The nanobody covered a surface of helices and loops on a ClpX-type ZB domain-containing protein from Actinomycetes, running from a cysteine-bearing loop near the N terminus across a mixture of hydrophobic and charged side chains. Every structure and binding effect described here was computed, not measured.

Target sequence: MVTRHGKICSFCGEPGSKDLQLIGGLGAQVCVTCIDDFHAIVHDEEKRAEAKGTFPWETMSDAEVLATLPQIMASAEQNTAFAHEWVDLLRERNISWAEIGRTLGVSRQAAWERFARKGGDKSESA

Starting nanobody: EVQLLESGGGEVQPGGSLRLSCAASGFAIRGSWMSWYRQAPGKQREWVSTIQGGDVKVYAESVKGRFTISRDNAKNTLYLQMSSLRAEDTAVYYCAKIFGGLFAGGLNYISWGQGTLVTVKP

Structure prediction before any mutation:
């Protein structure tokens, strides 16, 4: 049985809950713990200077890097789902596939093929 | 201010068990990536275990199956349950908080506790 889960923080992977609010942007989500961490990092010039030139993966074991991949993929799926919802909104407002395509720099057909849902949006193509 | 206070170290016989605790203050342990490291006399500090978001738990091969990392969000405390201890597990064990989640602008902050000594008799 496949169970759908709520959204995760795009930065740390923690699921949102009543005890951990997520704040959304252009598809990404950030939890309040990460917001607090970013605030501390931005305002600590000495620590930022000491960390200069160090990437997170440089201090991660191979096991840790590998274990992160499913969460990266879940974050990517989260963004893709948001893009589809955004296009659904445009279609509900009667924005044509041609206009959507033009906005994305692709053809009308390419936009339709990428975003039209089977049985959900049949105008201009079917 | 982030503070990490380890406790629970001590002297044990081979095959014995210990539970280490790391009391955290100044931040919420929920949503933080937290790690245990250890340093044996004359050796470099080595990674032992990490708990990531969603309680994803990762272990060094040398401790897999013997050690369990966990956290109690209500107590804001990280744990390391150690069992089947061996002489080579003797070390000072450190709790670490990793700031900023994964890929936070290429910066990587780590805060360390002062450590707790585990001695496994030969």

Numbering is sequential along each chain, with no antibody scheme applied. Each step made replacements in the template, the best nanobody up to that point, and was judged against it.

Phe99 to Tyr, in CDR3, left predicted affinity about where it was. Both rings lay against target Asp37 and Ile41, and the tyrosine's added reach to target Lys47 brought no evident benefit.

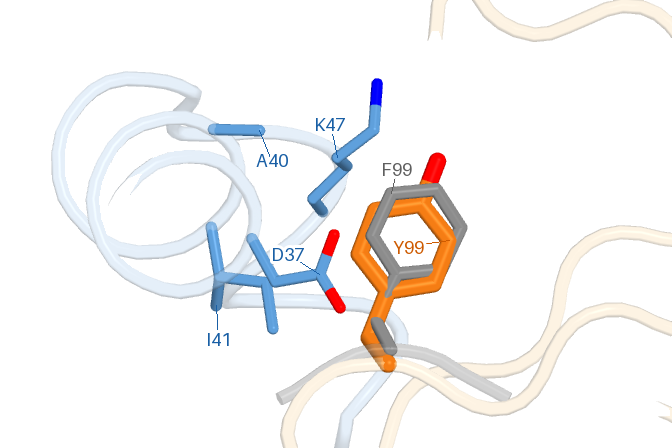
Phe99 to Tyr, with the old side chain gray, the new one orange, and target Asp37, Ile41 and Lys47 blue. Throughout, dashed lines are the polar contacts of just the one model drawn; the discussion ignores those that don't recur across predictions.

Gly53 to Ile in CDR2, with Asn108 to Ile in CDR3, was predicted to impair binding severely. The glycine backbone had hydrogen-bonded to target Cys12 and Gln71, and the asparagine to target Thr59. The variant could not be placed reliably on the target, so crowding at one site or a lost bond at the other remained conjecture.

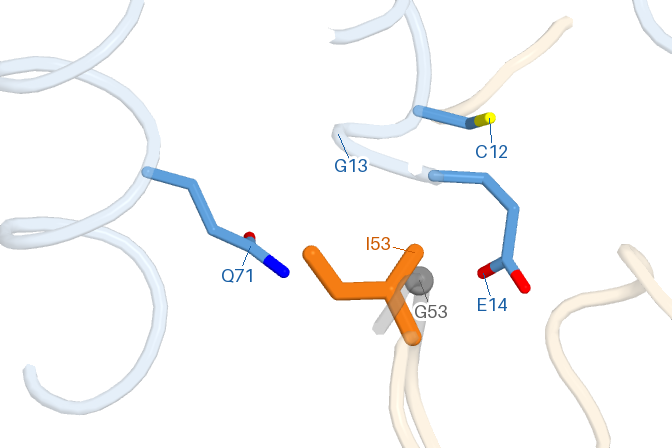
Gly53 to Ile, with target Cys12, Gly13, Glu14 and Gln71.

Thr50 to Phe, in CDR2, underperformed in silico. The threonine had both touched and hydrogen-bonded to target Glu64, whereas the ring only touched it. Depriving that carboxylate of a hydroxyl partner was the likely cost, although contacts also shifted elsewhere, and the salt bridge from binder Arg71 to target Glu14 disappeared.

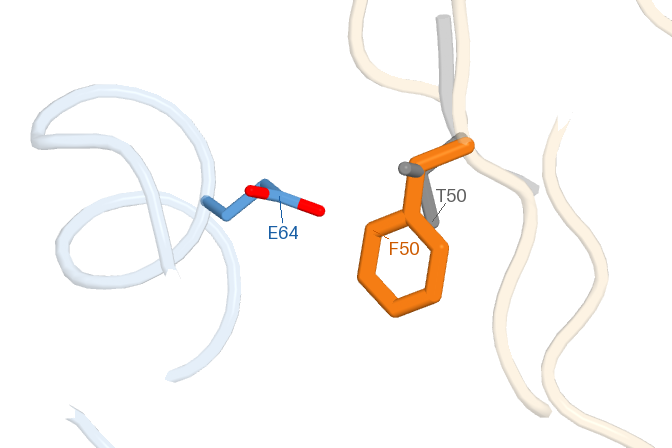
Thr50 to Phe, beside target Glu64.

Trp33 to Ile and Ser35 to His, both in CDR1, were together computed to be neutral. Isoleucine stayed against target Cys12 but gave up the indole's hydrogen bond to that backbone and its contact with target Met60. Binder position 35 still only grazed target Glu64. New CDR3 packing may have compensated.

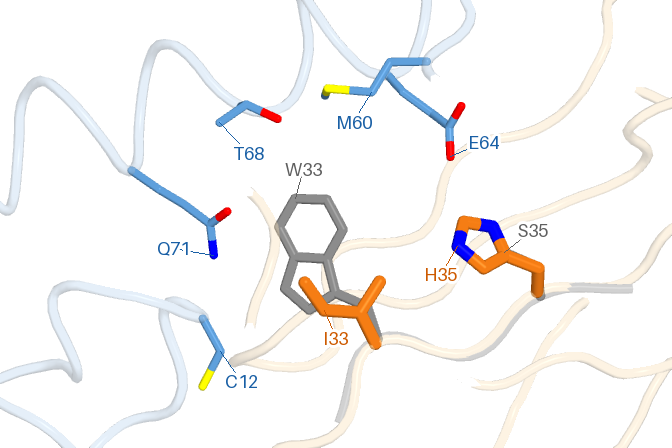
Trp33 to Ile and Ser35 to His, with target Cys12, Met60 and Glu64.

With Trp33 to Tyr and, in CDR2, Val58 to Gly, predicted affinity fell sharply. No dependable model of the complex emerged. Since the tryptophan had proved replaceable, suspicion fell on losing the valine's packing against target Ala63 and Glu64, but the tyrosine could not be cleared.

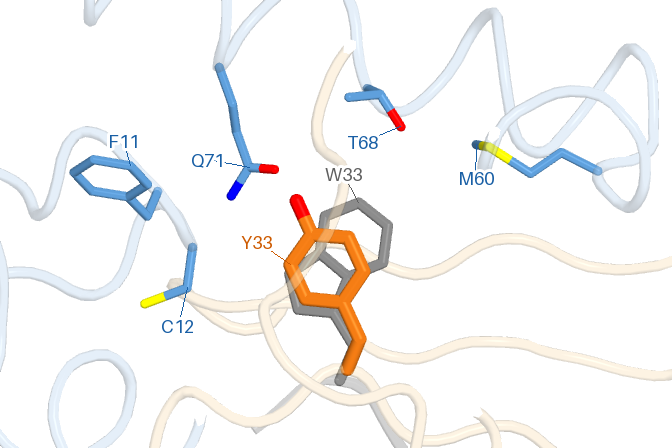
Trp33 to Tyr, among target Phe11, Cys12, Met60 and Thr68.

Ser35 to Gln with Gly53 to Asn was expected to give a weaker binder. The glutamine gained a hydrogen bond to target Glu64, and the asparagine bonded to the backbone of target Cys12, but the glycine's main-chain pairing with that residue was gone. Binder Arg30 also lost its packing on target Glu14 and Leu20, suggesting that added bulk disturbed the fit along this loop.

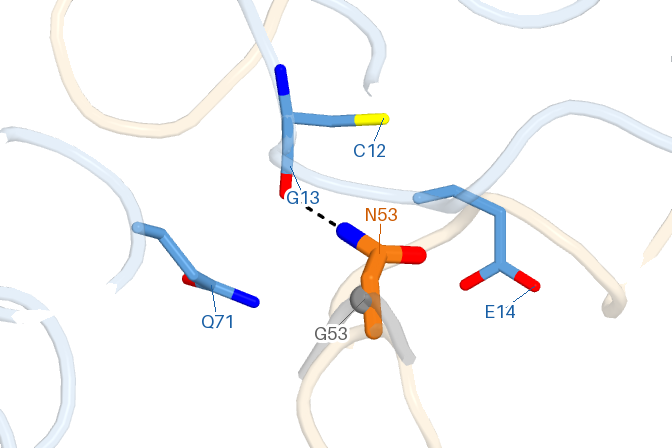
Gly53 to Asn, with target Cys12, Gly13, Glu14 and Gln71.

Phe99 to Val made little difference to predicted binding. Valine kept the contact with target Ile41 and dropped the one with Asp37, so an aromatic ring seemed dispensable here.

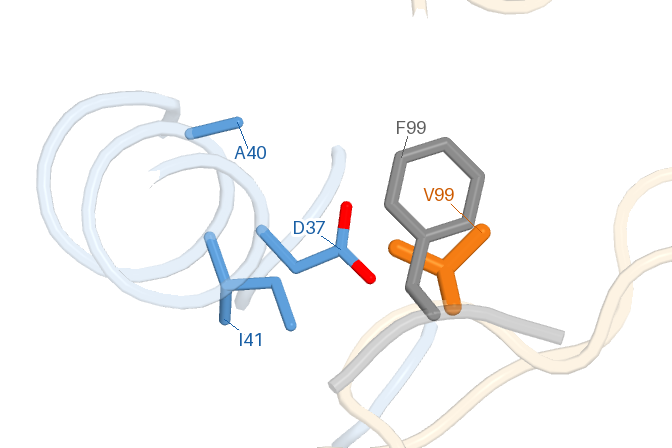
Phe99 to Val, near target Asp37, Ala40 and Ile41.

Arg30 to Tyr and Ser35 to Thr, in CDR1, performed much like the template in silico. The tyrosine retained the arginine's packing on target Glu14 and Leu20, reached Asp19 and hydrogen-bonded to Ser17, while the threonine scarcely met target Glu64. The extra contacts yielded no clear gain, and the starting nanobody remained the template.

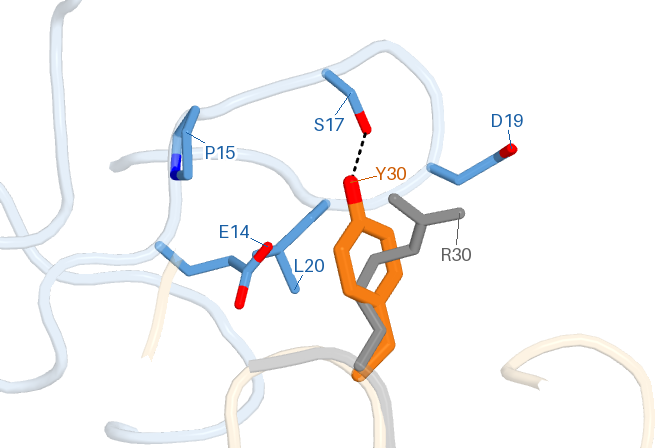
Arg30 to Tyr, with target Glu14, Ser17, Asp19 and Leu20.

Ile98 to Arg with Tyr109 to Phe, both in CDR3, was predicted to improve binding. The isoleucine had hardly reached the target, whereas the longer, polar arginine hydrogen-bonded to target Thr59. Phenylalanine stayed on target Ile41 and Lys47 but lost the tyrosine's contact with Ala51 and its bond to the Arg48 backbone. The arginine's bond offered a plausible explanation, though neither replacement was tested alone. Both were carried forward.

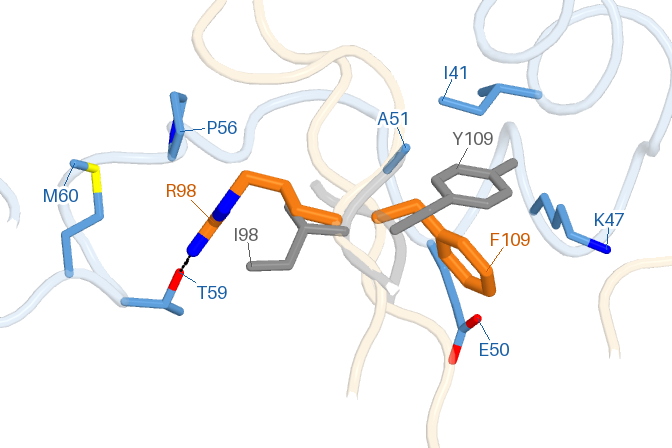
Ile98 to Arg and Tyr109 to Phe, with target Ile41, Lys47, Ala51 and Thr59.

Phe103 to Gly, in CDR3, raised predicted affinity and joined the template. The ring had rested on target Phe38, which glycine merely brushed, so direct contact did not explain the gain. Removing the bulk may have let the loop settle differently, as binder Arg98 now bonded to the backbone of target Pro56.

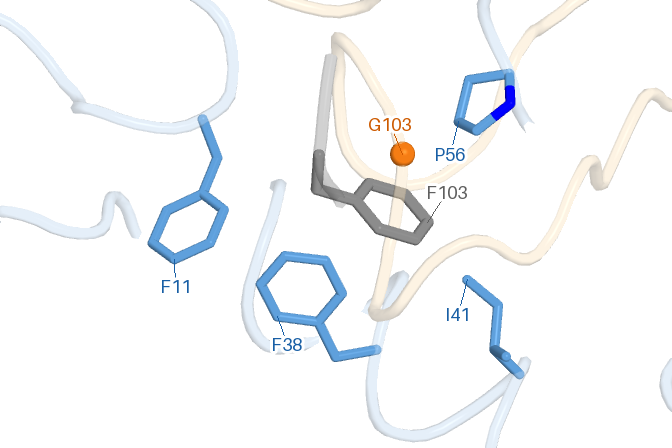
Phe103 to Gly, among target Phe11, Phe38, Ile41 and Pro56.

Arg30 to Leu with Phe99 to His was computed to be favorable. Leucine extended the packing on target Glu14 and Leu20 to Asp19. Histidine gave up target Ile41 but hydrogen-bonded to Asp37, which a phenyl ring cannot do. Elsewhere, binder Arg71 formed its salt bridge with target Glu14, and binder Asp55 no longer sat near that like charge. The pair entered the template with their separate contributions unresolved.

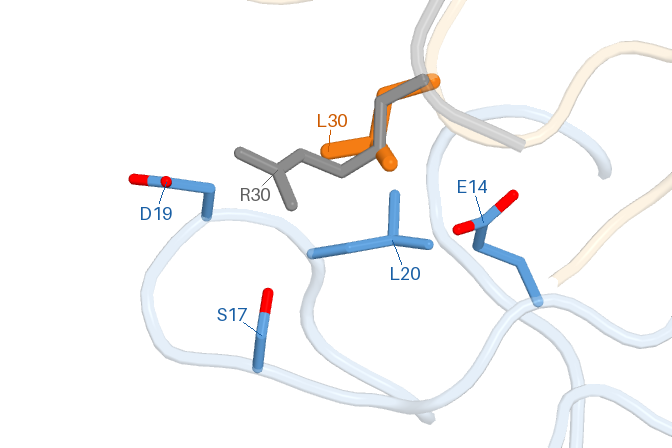
Arg30 to Leu, with target Glu14, Ser17, Asp19 and Leu20.

Ala104 to Val and Phe109 to Ile, in CDR3, left computed binding essentially unchanged and were not kept. Valine held target Trp57 but lost Phe55, and isoleucine covered target Ile41, Lys47 and Ala51 but lost Glu50. This patch apparently accepted more than one hydrophobic shape.

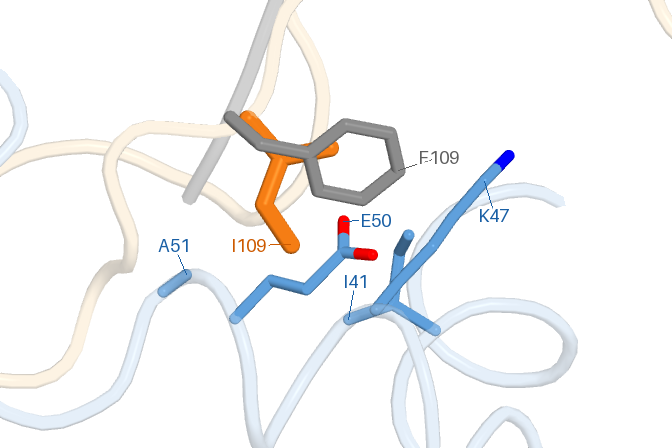
Phe109 to Ile, with target Ile41, Lys47, Glu50 and Ala51.

Ile110 to Leu, also in CDR3, had no appreciable predicted effect, and the template stood. The isoleucine had only skimmed target Thr59 and the leucine found no lasting contact, as befits a peripheral position.

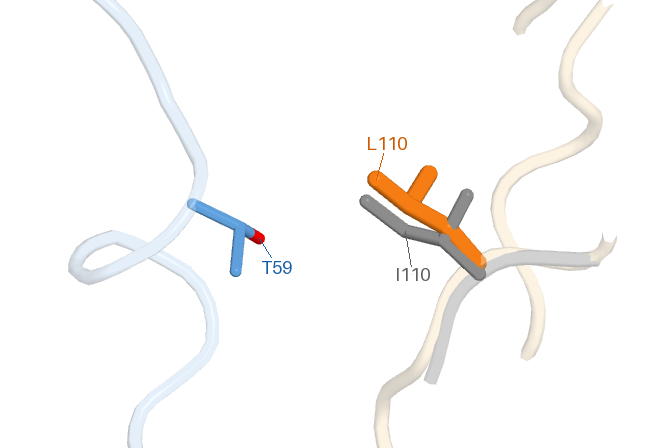
Ile110 to Leu, near target Thr59.

Ser35 to Lys, with Leu102 to Met in CDR3, roughly matched the template in silico and was set aside. Lysine reached where serine had not, forming a salt bridge with target Glu64 and a bond to the Thr59 backbone. Methionine exchanged the leucine's packing on target Pro56 for a main-chain bond to Phe11. Perhaps offsetting this, binder Arg98 lost its bond to the target Thr59 backbone, and binder His99 its bond to target Asp37.

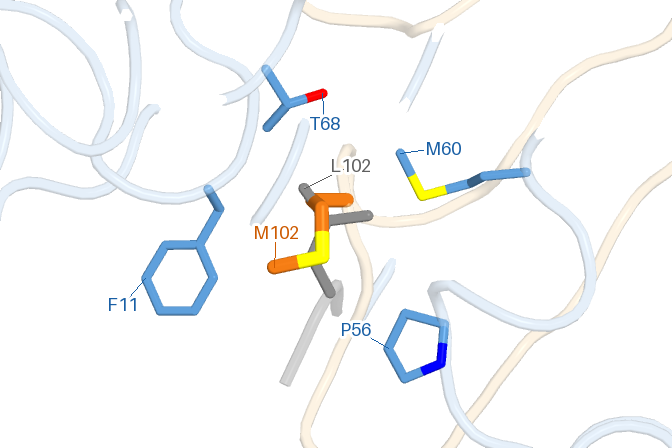
Leu102 to Met, among target Phe11, Pro56, Met60 and Thr68.

Gly103 to Ile with Asn108 to Gln lowered predicted affinity. Isoleucine leaned on target Phe38, as the earlier phenylalanine had. Glutamine kept a side-chain bond to target Thr54 but lost the asparagine's backbone-mediated bonds with it. Renewed bulk, an overlong amide or both could have been responsible.

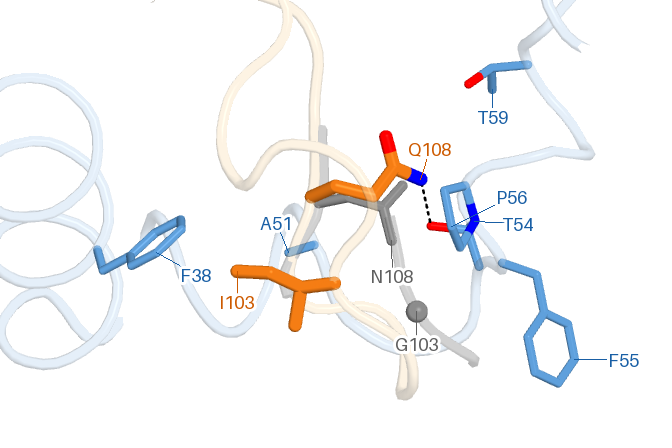
Gly103 to Ile and Asn108 to Gln, with target Phe38, Thr54 and Pro56.

Leu30 to Thr, with Gly54 to Arg in CDR2, was computed to be unfavorable. The shorter threonine no longer reached target Asp19. Arginine preserved the backbone bond to target Glu14 and added contact with Pro15, but neighboring binder Gly53 lost its bond to target Gln71, hinting at a disturbed CDR2 turn.

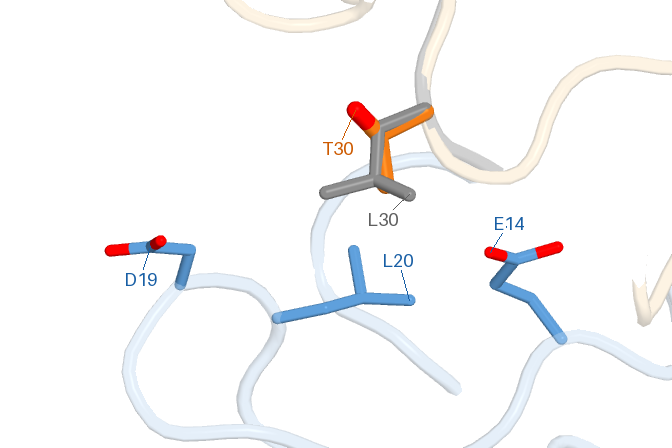
Leu30 to Thr, with target Glu14, Asp19 and Leu20.

The highest-ranked variant combined Arg30 to Leu, Ile98 to Arg, Phe99 to His, Phe103 to Gly and Tyr109 to Phe. Its interface was modelled with confidence, and it was expected to be a far stronger binder than the start.

Its sequence: EVQLLESGGGEVQPGGSLRLSCAASGFAILGSWMSWYRQAPGKQREWVSTIQGGDVKVYAESVKGRFTISRDNAKNTLYLQMSSLRAEDTAVYYCAKRHGGLGAGGLNFISWGQGTLVTVKP

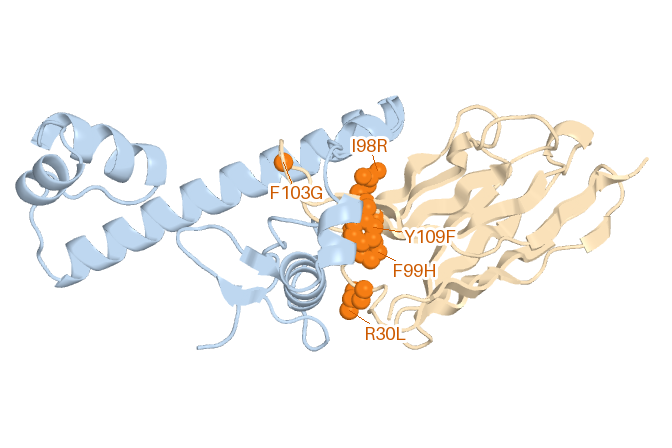
The whole final complex, with the target pale blue, the binder pale orange and side chains that differ from the start as orange spheres.

Along the target's Cys12 to Leu20 stretch, the predictions favored a close backbone approach by binder Gly53 and Gly54, with Leu30 for packing and Arg71 opposite target Glu14. Around target Ala63 and Glu64, they favored a small hydroxyl side chain at binder position 50, accompanied by Trp47 and Val58. In CDR3, the preferred arrangement offered polar partners to the target: Arg98 for its Thr59, His99 for its Asp37 and Asn108 for its Thr54. Hydrophobic binder residues at 102, 104, 107 and 109 covered target Ile41, Ala51 and Phe55 to Trp57.

The clearest things to avoid, each tested alone, were phenylalanines at binder positions 50 and 103. On the less certain evidence of paired replacements, the predictions also discouraged adding side chains at 53 or 54, stripping Val58 or replacing Asn108. Binder positions 35 and 110 showed no clear preference, and extra contacts alone were a poor guide to predicted affinity.